The target was holo-[acyl-carrier-protein] synthase from Clostridiaceae.

Target sequence: MIYGMGCDIAQVSRIEKVFEKPAHLSRCFTPRECAYLLGHPQRIAGAFAAKEAFAKALGTGFRGFTLLDVEVLRDEWGRPFITADSLRKVLTLANICDSLRVLLSISHEKEYAVATCILERAHSH

Starting minibinder: NDLDRIAEEFKEEAKKKGLSVSAEPLSENRILIRIFNKKGKVVMAFEAIKVGSELIYIILLPQ

Computed backbone of the complex, before any changes:
Amino acid sequence: MIYGMGCDIAQVSRIEKVFEKPAHLSRCFTPRECAYLLGHPQRIAGAFAAKEAFAKALGTGFRGFTLLDVEVLRDEWGRPFITADSLRKVLTLANICDSLRVLLSISHEKEYAVATCILERAHSH
Amino acid sequence: NDLDRIAEEFKEEAKKKGLSVSAEPLSENRILIRIFNKKGKVVMAFEAIKVGSELIYIILLPQ
């Protein structure tokens, strides 16, 4: 059963300007995320879009938690995922009791990045 | 359906940013999405693909 869904479109040049200082990047992205993102505006735009899509899919926006609280990493096949620890923390901070599975997609090109997030209830079949 | 919901979400997000979106069904489980700038140029094109009953993937198309 789908709990929620959301998407975002991020303009790479705007994201590059927002995060031009490394200190600004580290306020919104964990050290592990920064290792993948630093110096790569398209990647930053994709990760930002993914976090925005997730907050929209929750239905809360960033209420009770921040961008830094949501950790998006890549698995060995390069697929984006939200880490289990950060998901648990965010659901607690947002007062969401549901057990949720997160399905992320991120794509980016030179000018734009897009992301989708689908949240499924764990009891959904 | 879930692909129609994804297409509508992209249309709304694009509108907020001064962009427009076309969504063309290619099949029951595939929809082509193009994003256009103010000048009408395609700036991004991708397919949203439903795999199984609940999974949706985005595949970037070359220009």

All structures were computed, and the effect of each change was inferred from those predictions, not measured.

## Round 1: positions 17 and 44

The binder took two changes, K to G at position 17 and M to F at position 44. Predicted affinity fell sharply. In the first helix, K17 had formed a salt bridge with target D8 and a hydrogen bond to the backbone of target I9, neither of which a glycine can supply. In the third strand, M44 had rested against target S107, H108, Y112 and V114. The variant could not be placed reliably, and the two effects could not be separated.

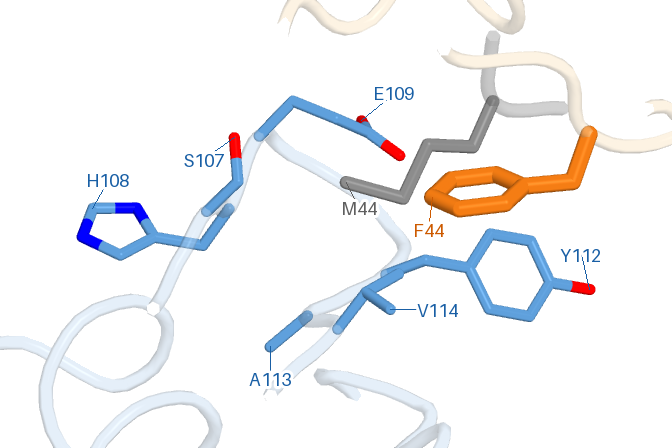
M to F at position 44 near target S107, H108, Y112 and V114, with the old side chain gray, the new one orange and target residues blue. Each close-up shows one of several predicted models, with close polar atoms joined by dashes; a bond that most other predictions lack is treated as absent in the text.

## Round 2: positions 14 and 58

A to D at position 14 was paired with I to L at position 58, and the variant came out far behind in the prediction. Binder A14 had grazed target I9, while I58, in the fourth strand, had lain against target S105 and T116. A charge beside a hydrophobic residue or the loss of a strand-favoring branched side chain could have hurt, but the modelled binding mode was too uncertain to tell.

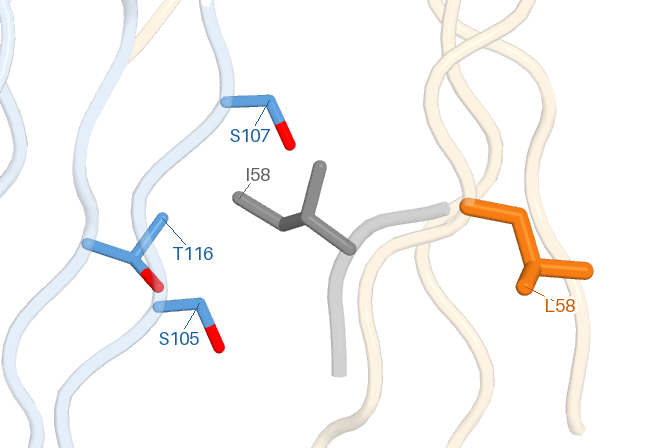
I to L at position 58, overlaid on the earlier pose, with target S105, S107 and T116.

## Round 3: position 57

With Y to D at position 57, predicted affinity increased. Both side chains on the fourth strand only brushed target S105, and the one new contact was distant, between binder D2 and target M5. A small polar residue may have suited the serine's surroundings, though the contacts did not explain the gain. This design became the current lead.

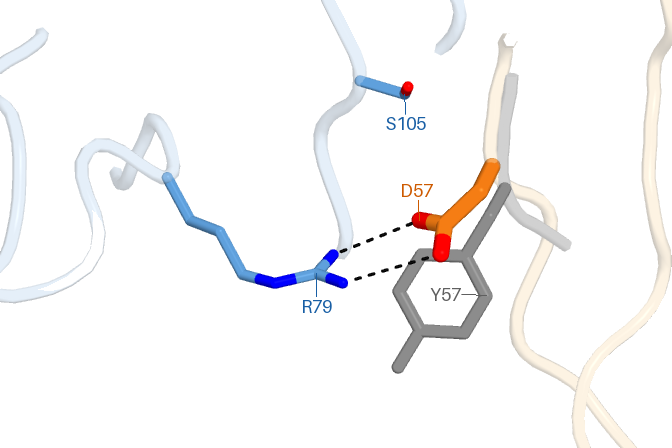
Y to D at position 57, with target R79 and S105.

## Round 4: position 9

E to F at position 9, in the first helix, was strongly disfavored by the calculation. The glutamate had touched target C7. The ring reached both C7 and M5, while binder D2 lost its contact with target M5. The bulky aromatic may have disturbed how the helix sat, despite touching more of the target.

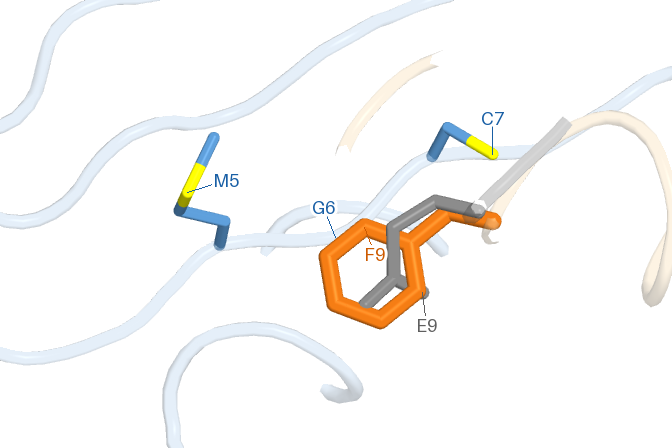
E to F at position 9, with target M5, G6 and C7.

## Round 5: positions 14 and 54

This round combined A to G at position 14 with E to G at position 54. Predicted affinity rose substantially. Position 14 still only grazed target I9. Binder E54 had formed a salt bridge with target R101 but also pressed against the like-charged E120, and glycine removed both interactions.

New backbone hydrogen bonds joined binder S53 to target R101 and binder I56 to target T116, and binder L55 reached target L104. Binder E9 and M44 loosened from target C7 and S107, respectively. Relief of repulsion and bulk plausibly let the fourth strand settle closer, although neither change was tested alone. Both joined D57 in the current lead.

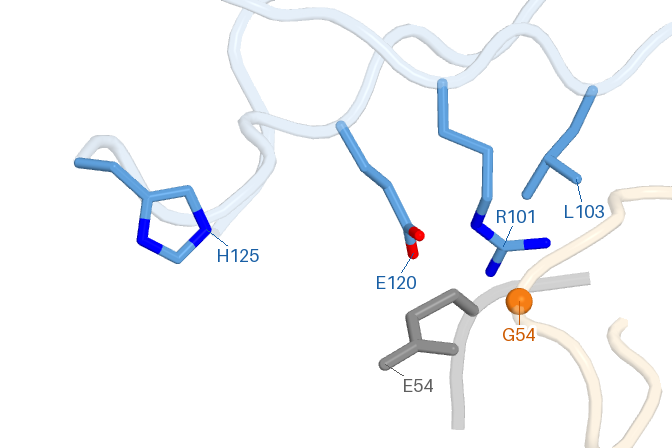
E to G at position 54, with target R101, L103 and E120.

## Round 6: positions 19 and 43

Next came L to Y at position 19 and V to I at position 43, which put the design well behind the current lead in the prediction. Binder L19, in a loop, and V43, in the third strand, had both leaned on target Y112. I43 kept that contact, but Y19 only skimmed target I9, Q11 and Y112, and binder M44 lost target E109. The larger residues may have fitted poorly around the target's tyrosine.

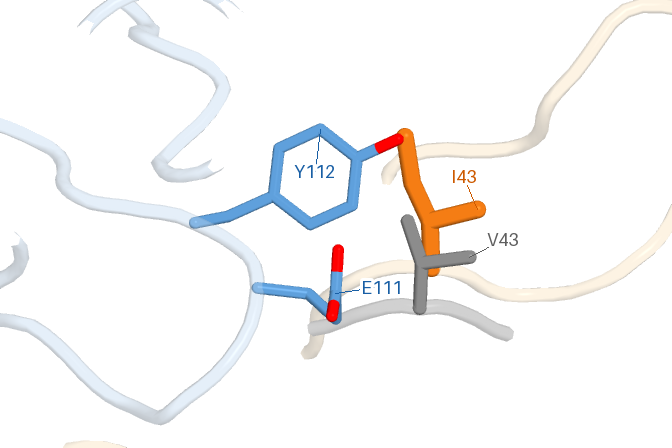
V to I at position 43, with target E111 and Y112.

## Round 7: position 54

After G to F at position 54, predicted affinity decreased. Glycine had lightly touched target L103, I118 and E120, whereas the ring lay against E120. The backbone hydrogen bonds from binder S53 and I56 disappeared, as did the contact of binder L55 with target L104. Since phenylalanine is uncharged, this suggested that size or backbone flexibility mattered here.

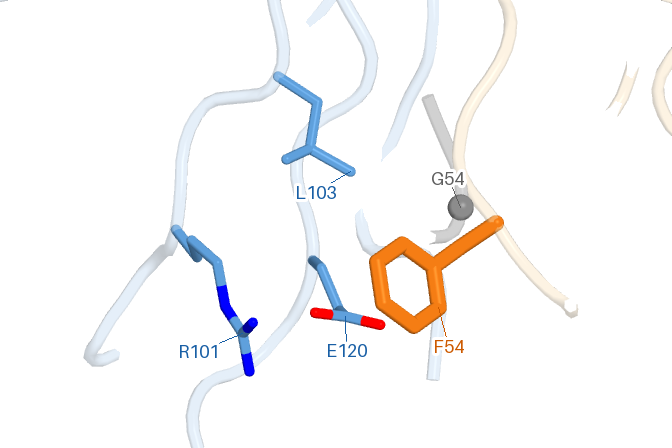
G to F at position 54, with target R101, L103 and E120.

## Round 8: position 5

R to E at position 5 left predicted affinity essentially unchanged. Either side chain lay against target M5 from the first helix, so the contact probably relied on the carbon portion more than on the charge. The current lead kept R5.

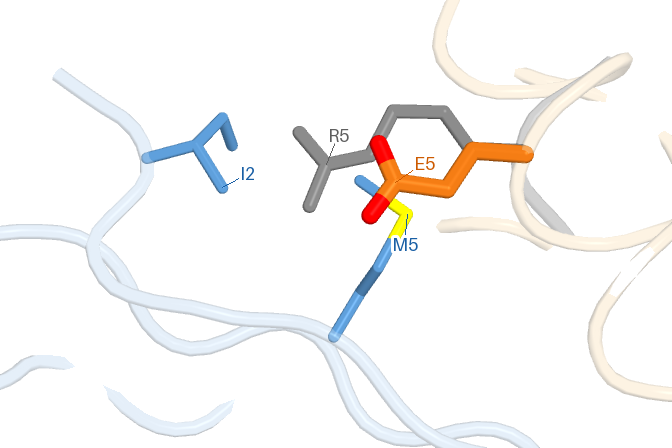
R to E at position 5, with target I2 and M5.

## Round 9: positions 5 and 9

When R to E at position 5 accompanied E to F at position 9, predicted affinity fell steeply. Binder F9 lay against target M5 and G6, E5 only brushed target I2 and M5, and binder E13 no longer nestled against target C7 and K56. Rounds 4 and 8 pointed to the phenylalanine as the likelier cause.

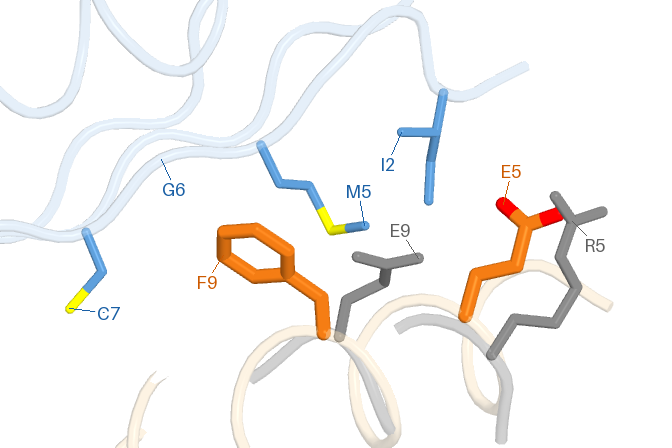
R to E at position 5 and E to F at position 9, with the old binder overlaid on the new pose and target I2, M5, G6 and C7 shown.

## Round 10: positions 1 and 5

The calculation heavily disfavored the pairing of N to D at position 1 with R to E at position 5. Position 1 had no lasting target contact in either form, and E5 still met target M5. Yet binder S53 and I56 lost their backbone hydrogen bonds. Because E5 alone had been tolerated, D1 or the combination was implicated, but the local contacts offered no reason.

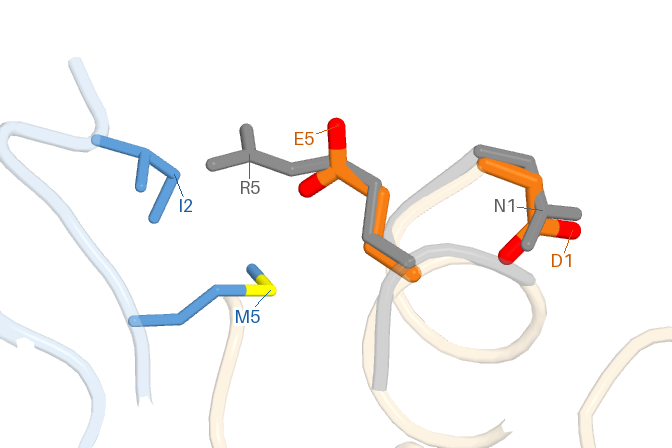
N to D at position 1 and R to E at position 5, with target I2 and M5.

## Round 11: positions 17 and 54

K to L at position 17 and G to R at position 54 together produced a large decrease in predicted affinity. Leucine touched target I9 but gave up the lysine's hydrogen bond to that backbone and its salt bridge with target D8. Binder R54 met target E120 while approaching the like-charged R101, and the backbone bonds from binder S53 and I56 were again lost. Either change could have been costly.

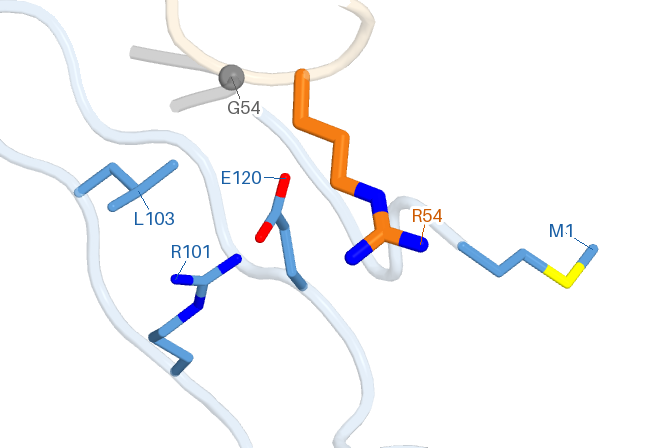
G to R at position 54, with target R101, L103 and E120.

## Round 12: positions 6 and 10

The first helix received I to V at position 6 and F to M at position 10. The variant came out a long way behind in the prediction. Binder I6 had spanned target M5 and T116, and F10 had covered target C7, I9, V114 and T116. Both replacements lost T116, suggesting that they left this largely hydrophobic patch underfilled.

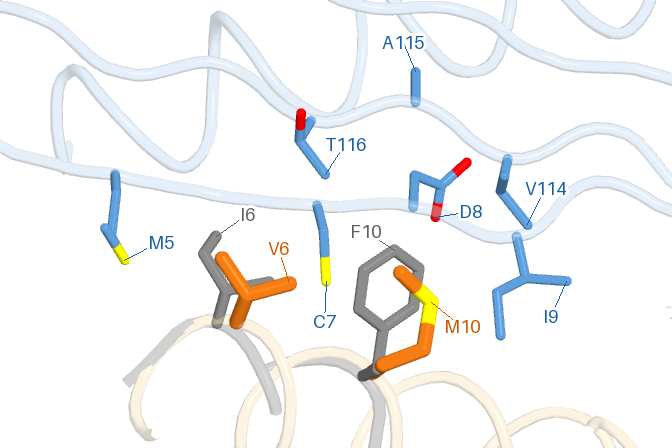
I to V at position 6 and F to M at position 10, with target M5, C7, I9, V114 and T116.

## Round 13: positions 44 and 46

Predicted affinity dropped markedly with M to R at position 44 and F to L at position 46, both in the third strand. Binder R44 hydrogen-bonded to target S107 and kept V114, but lost the methionine's contacts with target E109 and Y112. L46 no longer reached target V114. The binder shifted, and its F10 left target I9. The new polar bond apparently could not make up for poorer hydrophobic packing.

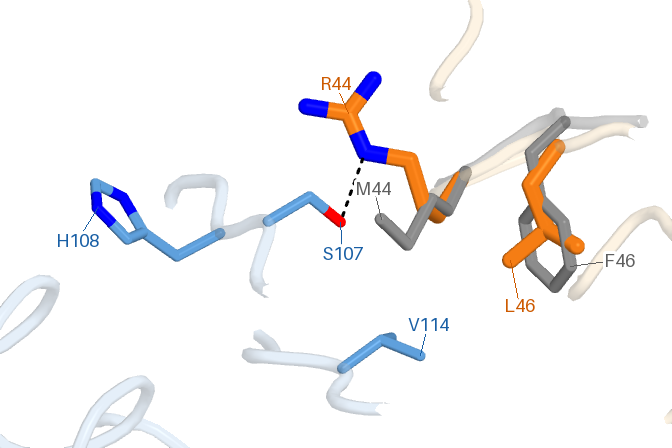
M to R at position 44 and F to L at position 46, with the old binder overlaid on the new pose and target S107, H108 and V114 shown.

## Round 14: positions 10 and 43

F to A at position 10, made alongside V to L at position 43, was strongly disfavored by the calculation. Binder L43 retained target Y112 and added E109, but A10 merely grazed target C7 and lost I9, V114 and T116. The space vacated by the ring was the likelier cause, though it was not isolated.

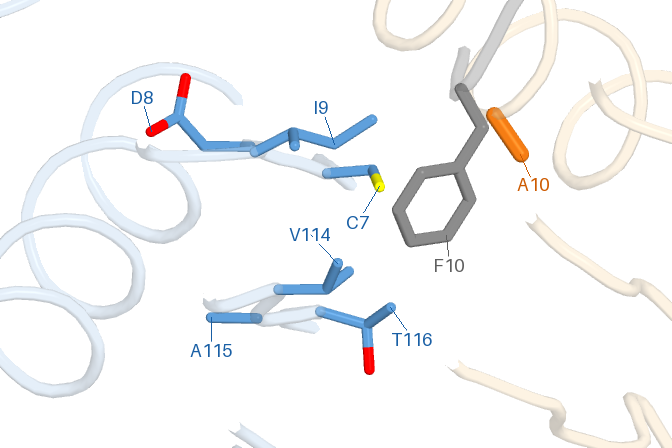
F to A at position 10, with target C7, I9, V114 and T116.

## Round 15: positions 46 and 60

The changes were F to L at position 46 and L to M at position 60, and predicted affinity fell considerably. Binder L46 still touched target V114, while M60 extended from target S107 to H108 and E109. Nearby, binder I58 lost its contact with target S105 and its backbone hydrogen bond to target S107. The wider reach may have come at the expense of strand pairing.

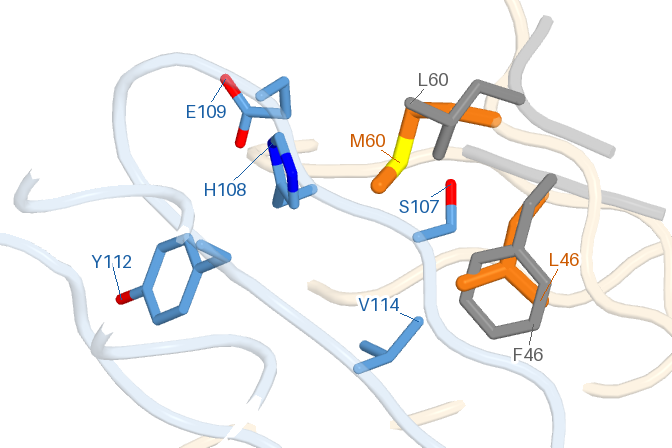
F to L at position 46 and L to M at position 60, with target S107, H108, E109 and V114.

## Round 16: positions 5 and 10

With R to K at position 5 and F to Y at position 10, the design came out behind in the prediction. Binder K5 kept target M5. Y10 stayed against target C7, I9 and V114, adding hydrogen bonds to T116 and the backbone of A115. However, binder I6 lost target M5, and binder S53 and L55 lost target R101 and L104. Accommodating the hydroxyl may have cost more than its bonds returned.

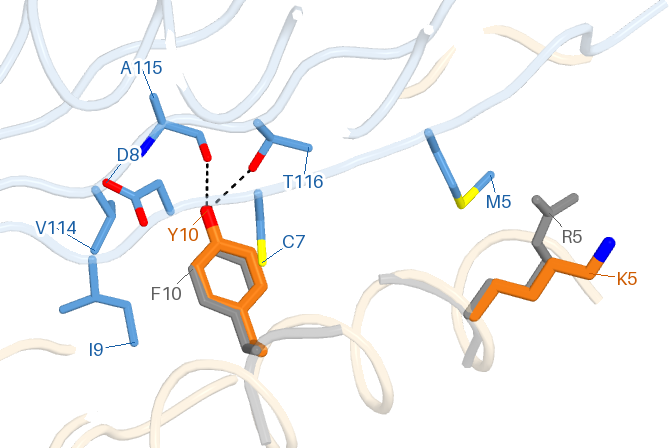
R to K at position 5 and F to Y at position 10, with target M5, C7, I9, V114, A115 and T116.

## Round 17: position 36

F to K at position 36 made no appreciable difference to predicted affinity. Neither residue on the second strand held a steady contact with the target, which probably explained the tolerance. The current lead kept F36.

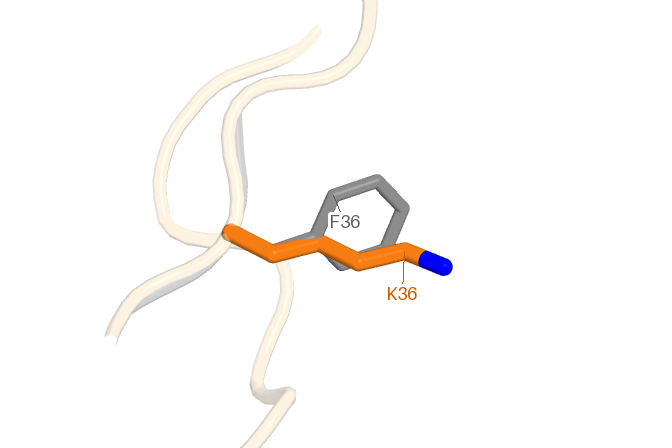
F to K at position 36, with no target residue close enough to draw.

## Round 18: position 34

After R to K at position 34, predicted affinity stayed about level. This second-strand change preserved the charge at a site that did not engage the target, and it was not carried forward.

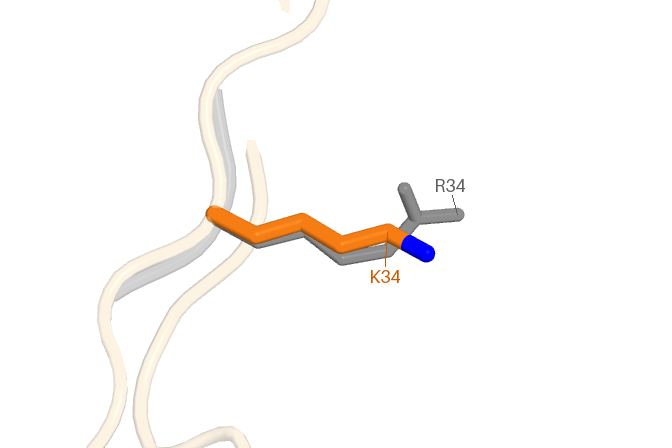
R to K at position 34, with no target residue near enough to show.

## What the predictions favored

The best design came from round 5 and carried A to G at position 14, E to G at position 54 and Y to D at position 57. Its interface was modelled with confidence, and its predicted affinity was far above that of the start.

Final sequence: NDLDRIAEEFKEEGKKKGLSVSAEPLSENRILIRIFNKKGKVVMAFEAIKVGSGLIDIILLPQ

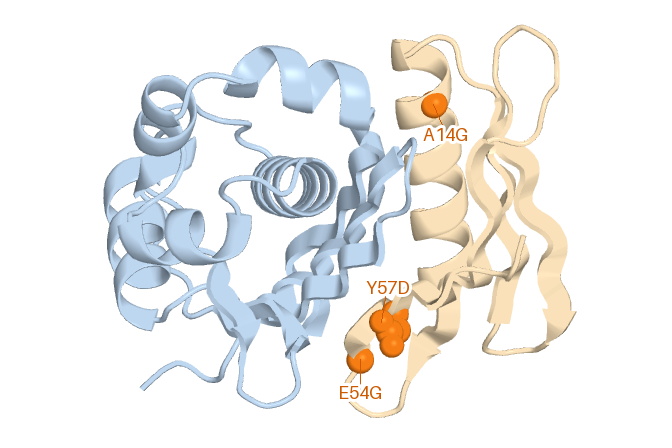
The final complex, with the target pale blue, the binder pale orange and the changed side chains as orange spheres.

The predictions favored a binder strand paired closely with the target's sheet. Backbone hydrogen bonds ran from binder S53 to target R101, I56 to T116, and I58 to S105 and S107. Hydrophobic L55, I56, I58 and L60 lined this stretch, and binder D57 hydrogen-bonded to target S105 in the final model. Glycine was preferred at position 54, since designs with an acidic, basic or aromatic residue there all came out behind.

The calculation also favored nonpolar cover for target M5, C7, I9, Y112, V114 and T116. Binder F10 was central, supported by I6, L19, I35, V43, M44 and F46. At the edge, salt bridges linked binder E13 to target K56 and binder K17 to target D8. Most of these preferences rested on paired changes or on the modelled contacts alone.

Binder positions 5, 34 and 36 tolerated the single changes tried. The predictions argued against phenylalanine at position 9, a smaller or more polar residue at position 10, removal of the lysine at position 17, and extra side-chain contacts gained at the cost of backbone pairing.